# Minibinder mutations against an Oikopleura dioica GST N-terminal domain-containing protein

The target was the GST N-terminal domain-containing protein from Oikopleura dioica.

Target sequence: MSRSKLLLYGSASSSAARRVRAVLIYKNIEFEEIMIDIAKGDAKYKALVNPMGMVPAVKFPQSDSVLFESLPIMELINELYREKPILPKDPYELARCRQITEIVNSGMFQKPSIFKV

Starting minibinder: MEEDLEELSEESKEAFEDLLKVVKEHGNKGVKFDKEELDILKKAYENGDFHFYSLILMFDAKDESKSDEEFWNKILKKIKILIN

The two are predicted to dock like this:
């Protein structure tokens, strides 16, 4: 099977896209980044790639589908590309790592927070 | 035995500092942590409760705190409780 590059749909101003980009670089994963102007919106991107219209989204070379939301994306990258892990392997350590992450993540969205990601 | 613990601590410190460098370079370059913050983060890292996945979010959380120190202190307080 021919292997294409991982596609990152991102934006220079998006911290969530930056987090995914940082993981890809840390793991030395070859990728192509496609910049999306989320401020103007992109009807083609929304229709064909991410119905939420947000970044990041990733097209993995191992799948025809696209994944969005930075935390699930980072987790799948870590599962598919095992070198330089970004999460512990032990289930209890993994749970505690996610616990800290949730504390940070929920803190970032505490004001004013109605239906935010 | 004592030398093993010291050597392990130095290797862990070096690994954590390398991780900080990578996350800063490719994440949010404008973020810095003071000594107390770094001690907290390093302890969480040494405990195995903290990794790249968590740290990259910490950079963004610190950046968000520029105009709201109470927000950042709440996060730090919760993490301090968790790692002790």
């Amino acid at each position: 099977m021919s292997r294409s590059k991982l596609l990152l749909y991102g934006s220079a101003s998006s911290s969530a896209a930056r987090r995914v980009r940082a993981v890809l670089i840390y793991k030395n994963i070859e990728f192509e980044e496609i910049m999306i102007d989320i401020a103007k919106g992109d009807a083609k991107y929304k229709a064909l790639v991410n119905p939420m219209g947000m970044v990041p989204a990733v097209k993995f070379p191992q799948s025809d589908s696209v994944l969005f939301e930075s935390l699930p994306i980072m987790e799948l990258i870590n599962e598919l590309y095992r070198e330089k892990p970004i999460l512990p392997k032990d289930p209890y350590e993994l749970a505690r790592c996610r616990q800290i992450t949730e504390i940070v993540n929920s803190g970032m969205f505490q004001k004013p927070s109605i239906f935010k990601v | 035995m004592e030398e093993d613990l010291e050597e392990l601590s130095e290797e862990s410190k070096e690994a954590f500092e390398d991780l900080l460098k990578v996350v800063k370079e490719h994440g949010n370059k404008g973020v810095k942590f003071d000594k107390e913050e770094l001690d907290i983060l390093k302890k969480a890292y040494e405990n195995g409760d903290f990794h790249f996945y968590s740290l990259i979010l910490m950079f963004d959380a610190k950046d968000e705190s520029k105009s709201d120190e109470e927000f950042w202190n709440k996060i730090l307080k919760k993490i301090k409780i968790l790692i002790n």

Binding was never measured, and every structure and outcome here is a computational prediction.

## D60F

Predicted affinity after D60F stood far below that of the parent, the starting design. On binder helix 3, D60 had formed salt bridges with target R18 and R19, whereas the mutant could not be placed reliably. Phenylalanine probably left these arginines without a charged partner.

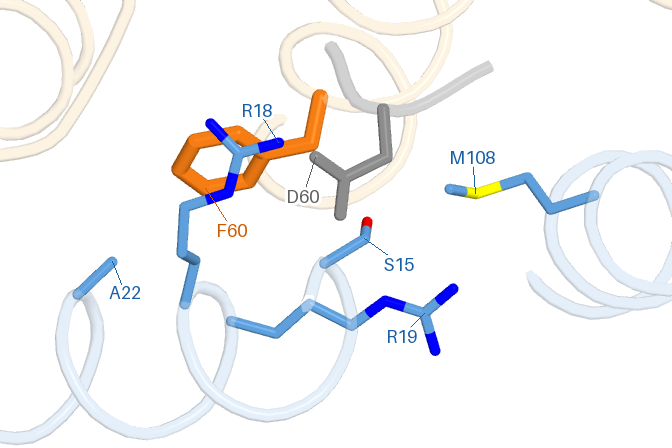
D60F near target S15, R18, R19 and M108, with the old side chain gray, the new one orange and target residues blue. Each close-up shows one of several predicted models, with close polar atoms joined by dashes; the description keeps to bonds found in a majority of the models.

## H51L

Introducing H51L sharply lowered predicted affinity. In the loop before helix 3, H51 had hydrogen-bonded to the backbone of target I86 and rested against I86, L87 and P88. The mutant had no dependable binding pose, suggesting that this target loop suits a polar neighbor.

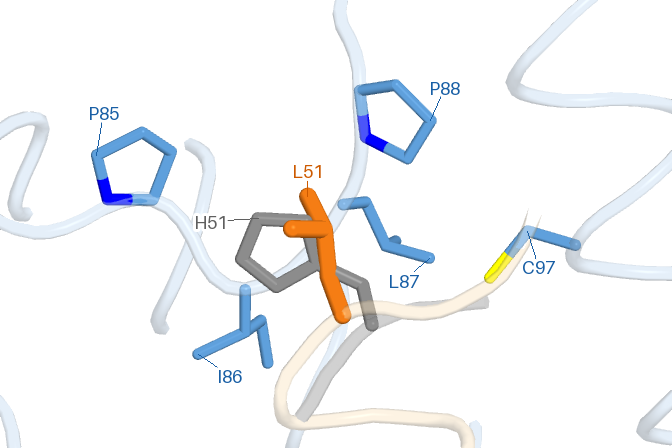
H51L beside target P85, I86, L87 and P88.

## K74N

The K74N mutant roughly matched the parent in predicted binding and was not kept. Neither side chain at this helix 4 position made lasting contact with the target, which may explain the indifference.

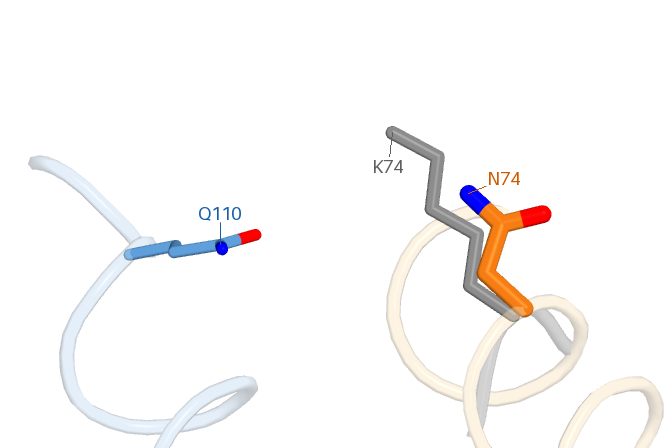
K74N with target Q110.

## A44S

When the binder carried A44S, its computed affinity fell. A44, on helix 2, had only grazed target I100, and serine made no stable contact. Hydrogen bonds from binder H51 to target I86 and from binder S54 to target T101 disappeared, so the cost may have been indirect.

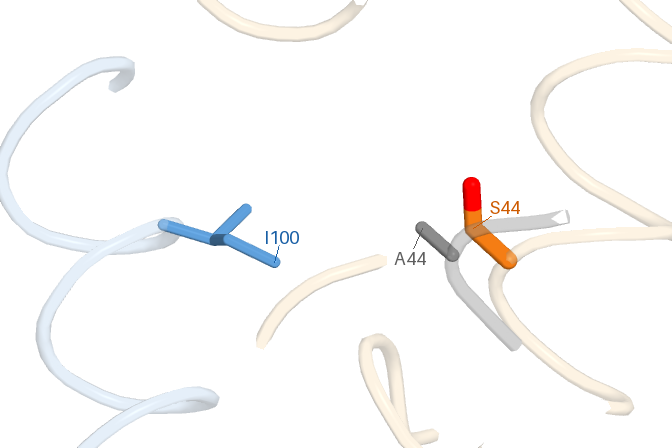
A44S near target I100.

## A61F

Built from the same parent, A61F was predicted to be a much weaker binder. A61 on helix 3 had sat against target M108, and no reliable complex emerged with phenylalanine. The ring may have been too large for a space that accommodated a methyl group.

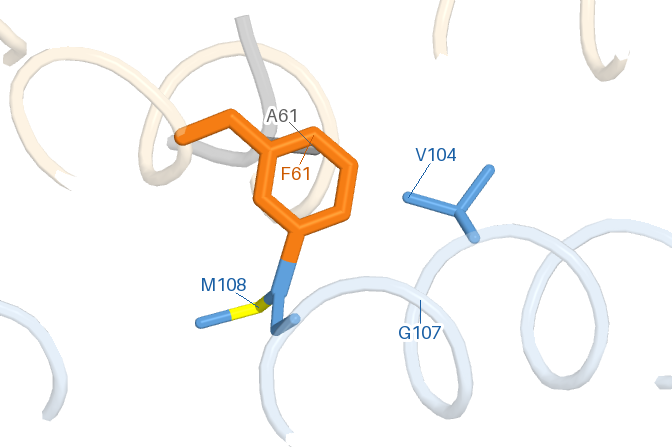
A61F with target V104, G107 and M108.

## G27D+H51I

Modelled affinity after G27D+H51I lay far below the parent's. The backbone of binder loop residue G27 had hydrogen-bonded to target R18, and binder H51 to the target I86 backbone. The mutant's placement was uncertain. The result echoed H51L, another aliphatic replacement, but losing the flexible glycine could also have contributed.

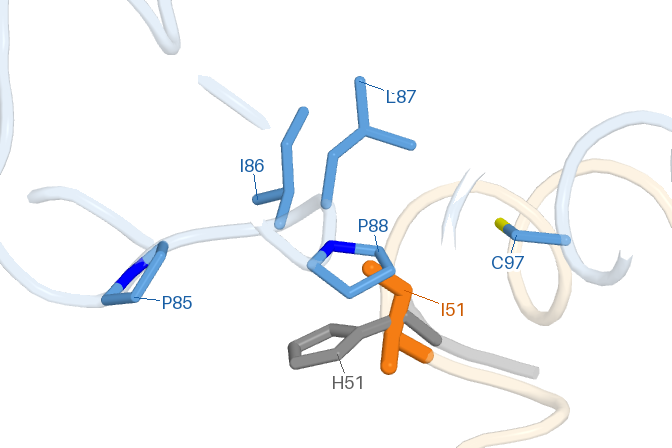
H51I beside target P85, I86, L87 and P88.

## I56Q

Introducing I56Q reduced predicted affinity. I56 on helix 3 had leaned on target R19, and glutamine kept that contact while adding a hydrogen bond to the R19 backbone. The new bond perhaps failed to repay the cost of burying a polar amide in place of a hydrocarbon.

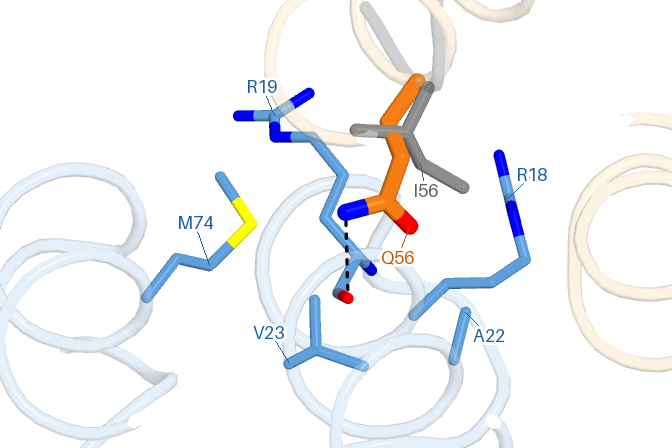
I56Q among target R18, R19, A22, V23 and M74.

## N28K+F52W

The N28K+F52W mutant greatly underperformed the parent in predicted binding. Binder loop residue N28 had touched target R18, while F52 on helix 3 had nestled against target A22, V23, Y26 and I86. The mutant had no convincing pose. Repulsion between lysine and arginine and crowding by tryptophan were both plausible, but could not be separated.

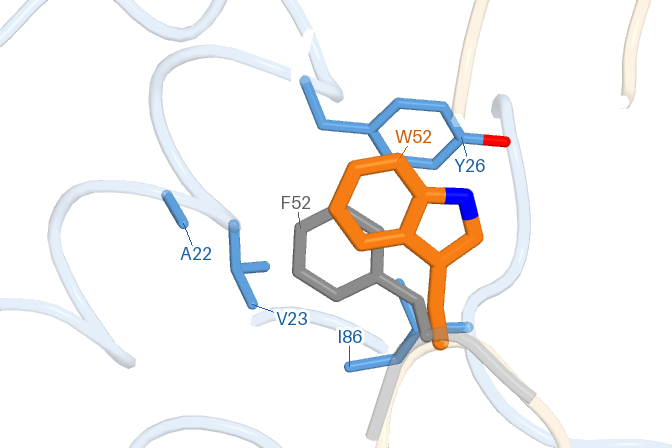
F52W among target A22, V23, Y26 and I86.

## Y53L

With Y53L in the binder, expected affinity dropped steeply. Y53 on helix 3 had lain against target L71, M74, E75, I86, L87 and T101, hydrogen-bonding to E75 and, backbone to backbone, to I86. The mutant could not be positioned with confidence. Shorter and lacking a hydroxyl, leucine probably could neither fill this pocket nor satisfy E75.

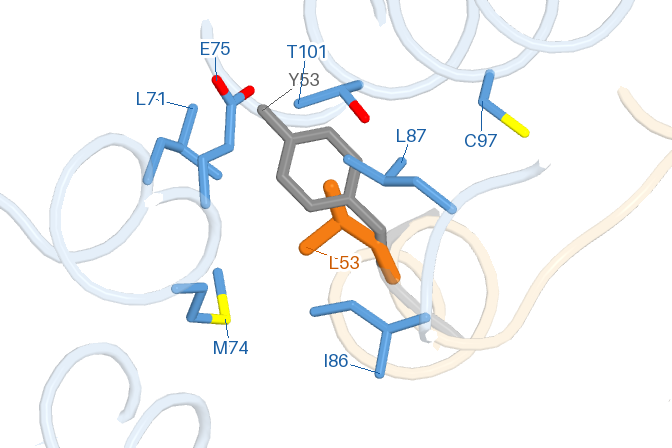
Y53L with target L71, M74, E75, I86, L87 and T101.

## G27Q+D60N

The G27Q+D60N mutant was modelled as a weaker binder than the parent. Binder Q27 only brushed target R18, losing glycine's backbone hydrogen bond. Binder N60 touched target S15 and hydrogen-bonded to R19, but the salt bridges to R18 and R19 were gone. Either mutation could have loosened the hold on this basic patch.

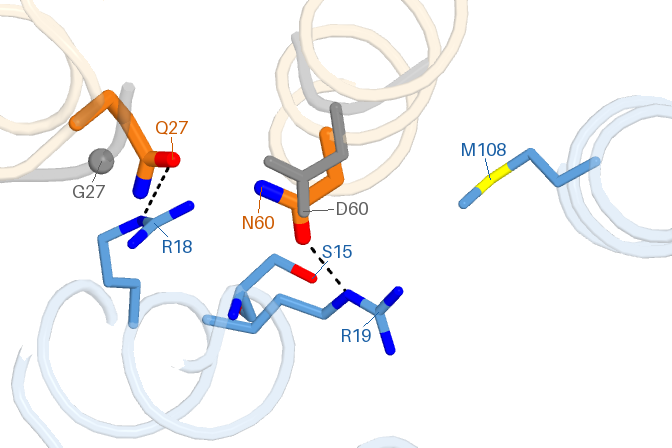
G27Q+D60N near target S15, R18, R19 and M108.

## H26Y+H51N

Predicted affinity after H26Y+H51N stood about level with that of the parent, which was retained. On binder helix 1, tyrosine met target A22 and I25 as histidine had. Binder N51 lost contact with target P88 but preserved the hydrogen bond to the I86 backbone. Its polarity may explain why it was tolerated where leucine was not.

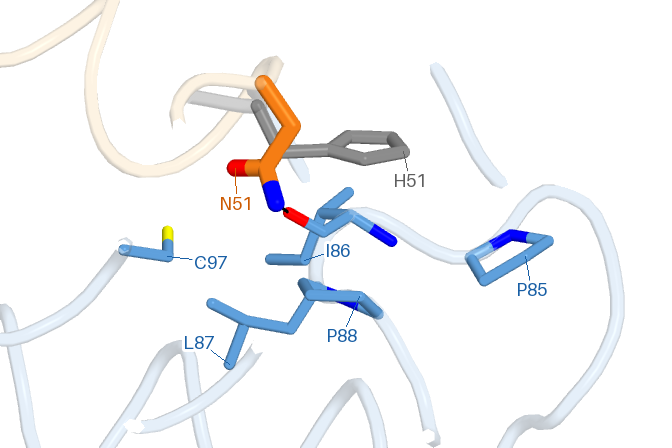
H51N beside target P85, I86, L87 and P88.

## F52Y

Introducing F52Y lowered computed affinity. Tyrosine kept the contacts with target V23, Y26 and I86, but exchanged packing against A22 for a hydrogen bond to its backbone. The extra hydroxyl may have been too bulky or too polar for this largely hydrophobic site.

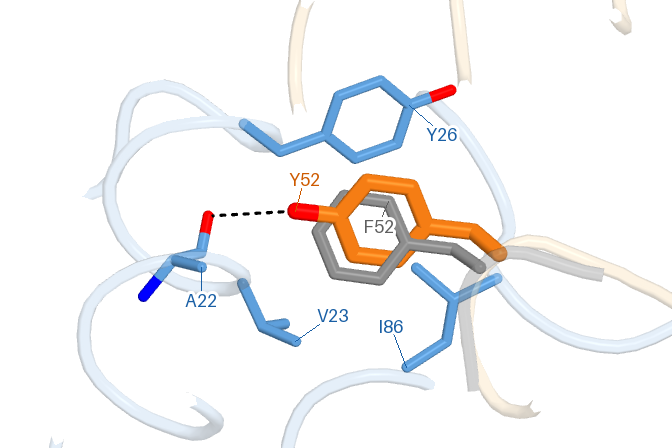
F52Y among target A22, V23, Y26 and I86.

## E37D+L57G

The E37D+L57G mutant fell far short of the parent in predicted binding. E37 on helix 2 had made no persistent target contact, whereas L57 on helix 3 had touched target R19, V104, N105 and M108. No trustworthy pose remained. Glycine, which removes packing and destabilizes helices, was the likelier cause, though it was not tested alone.

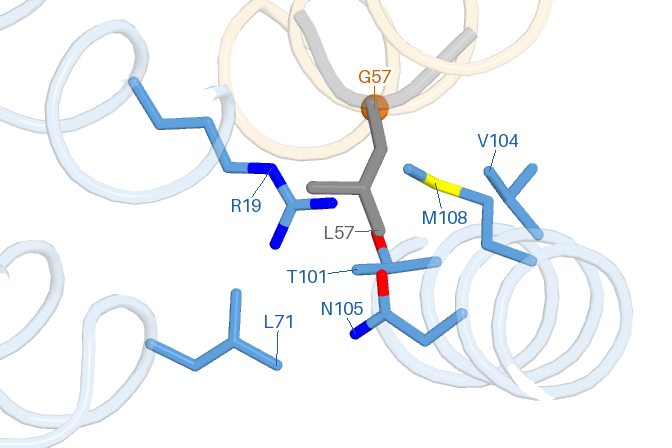
L57G with target R19, V104, N105 and M108.

## F50Y+D60E

When the binder carried F50Y+D60E, its predicted affinity declined. Binder loop position 50 stayed against target I100. Binder E60 kept the salt bridge to target R19, hydrogen-bonded to S15 and reached M108, but no longer paired with R18. The longer acid may have fitted the arginines less well, although a cost from F50Y could not be excluded.

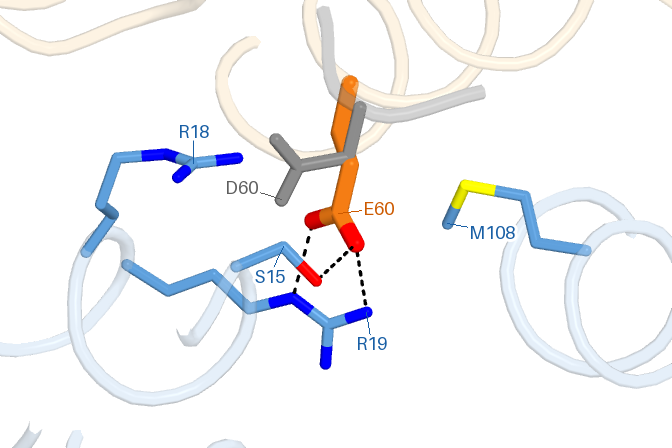
D60E near target S15, R18, R19 and M108.

## F52L+S54N

Built from the starting design, F52L+S54N was predicted to be the stronger binder and became the parent. Binder L52 retained contact with target Y26 and I86 but gave up A22 and V23. Also on helix 3, N54 kept serine's hydrogen bond to target T101, added one to the C97 backbone and pressed against I100. Asparagine's longer reach may have helped, but neither mutation was isolated. Binder H51 lost its hydrogen bond to target I86, so that bond appeared dispensable here.

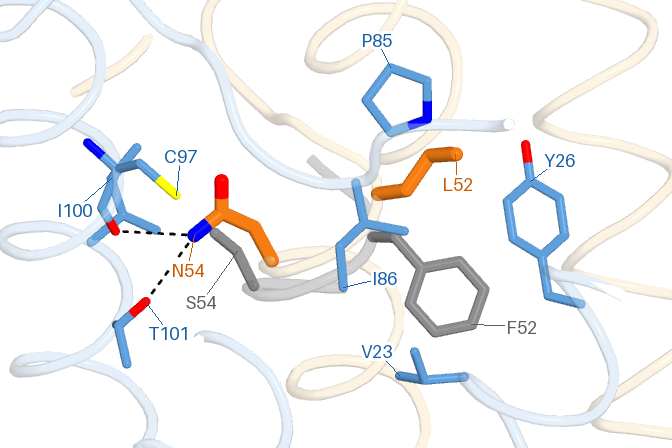
F52L+S54N with target Y26, I86, C97, I100 and T101.

## N47K

Computed affinity after N47K stood above that of the F52L+S54N parent, and the mutation was carried forward. Neither residue at this helix 2 position engaged the target steadily. Binder I79 gained contact with target I103, but the contacts offered no clear explanation for the improvement.

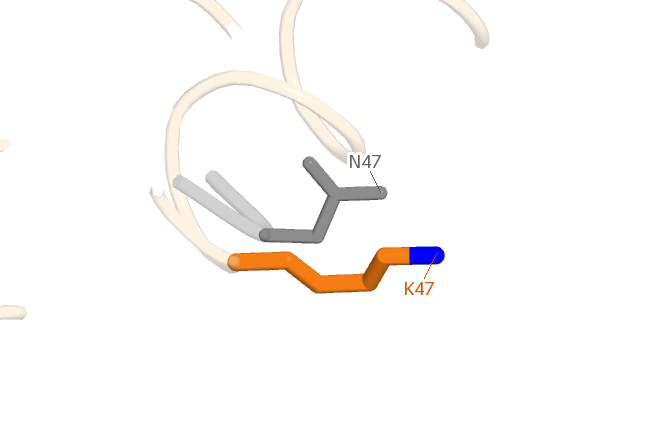
N47K, with no target residue close enough to be drawn.

## L57I

Introducing L57I into the N47K+F52L+S54N parent raised predicted affinity, and it was kept. In that parent, L57 had touched target R19, L71 and T101. Isoleucine held these contacts and added M74 and V104, suggesting that its branching fitted this mostly hydrophobic surface more closely.

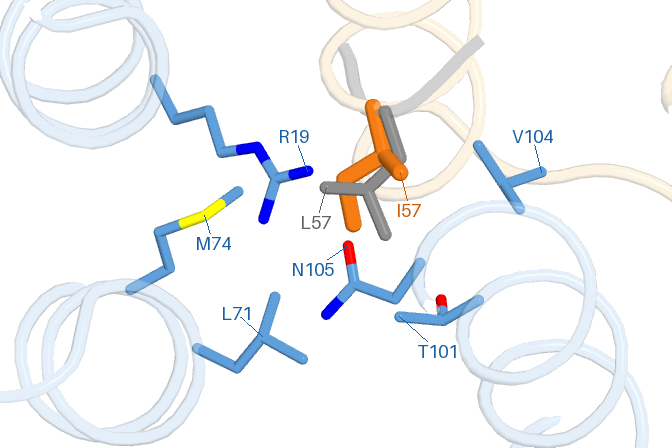
L57I among target R19, L71, M74, T101 and V104.

## N47K+F52L+S54N+L57I

The best design overall combined these four mutations. It was predicted to bind far better than the starting design, with a confidently modelled interface.

Final sequence: MEEDLEELSEESKEAFEDLLKVVKEHGNKGVKFDKEELDILKKAYEKGDFHLYNLIIMFDAKDESKSDEEFWNKILKKIKILIN

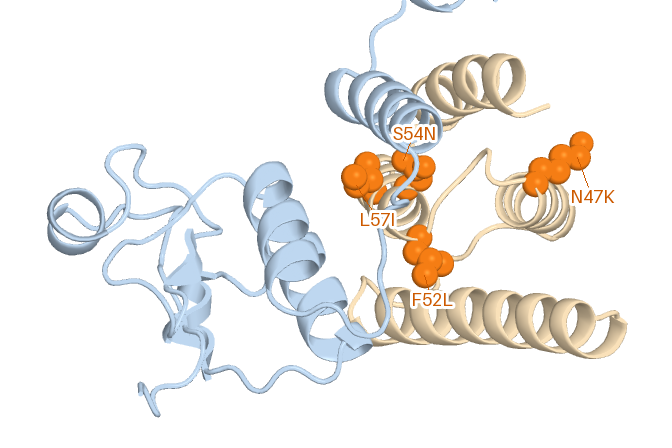
The final complex, with the target pale blue, the binder pale orange and the side chains changed by N47K+F52L+S54N+L57I as orange spheres.

## What the predictions favored

The predictions favored an interface centered on binder helix 3. Tyrosine at 53 filled a hydrophobic pocket while bonding to target E75, and isoleucines at 56 and 57 lay against target R19 and M74. Aspartate was the best residue tried at 60, facing target R18 and R19. Leucine at 52 and asparagine at 54 were favored as a pair, and loop position 51 suited a polar residue, histidine or asparagine. On the flanks, binder helix 1 covered target A22, I25 and Y26, while helix 4 covered I100, I103 and V104.

The predictions disfavored a bulky ring at binder position 61, leucine at 51 or 53, and loss of the charge at 60, and probably also glycine at 57. They also went against added polarity at 44, 52 and 56: at the latter two, even a new hydrogen bond to the target did not make up for replacing the nonpolar side chain.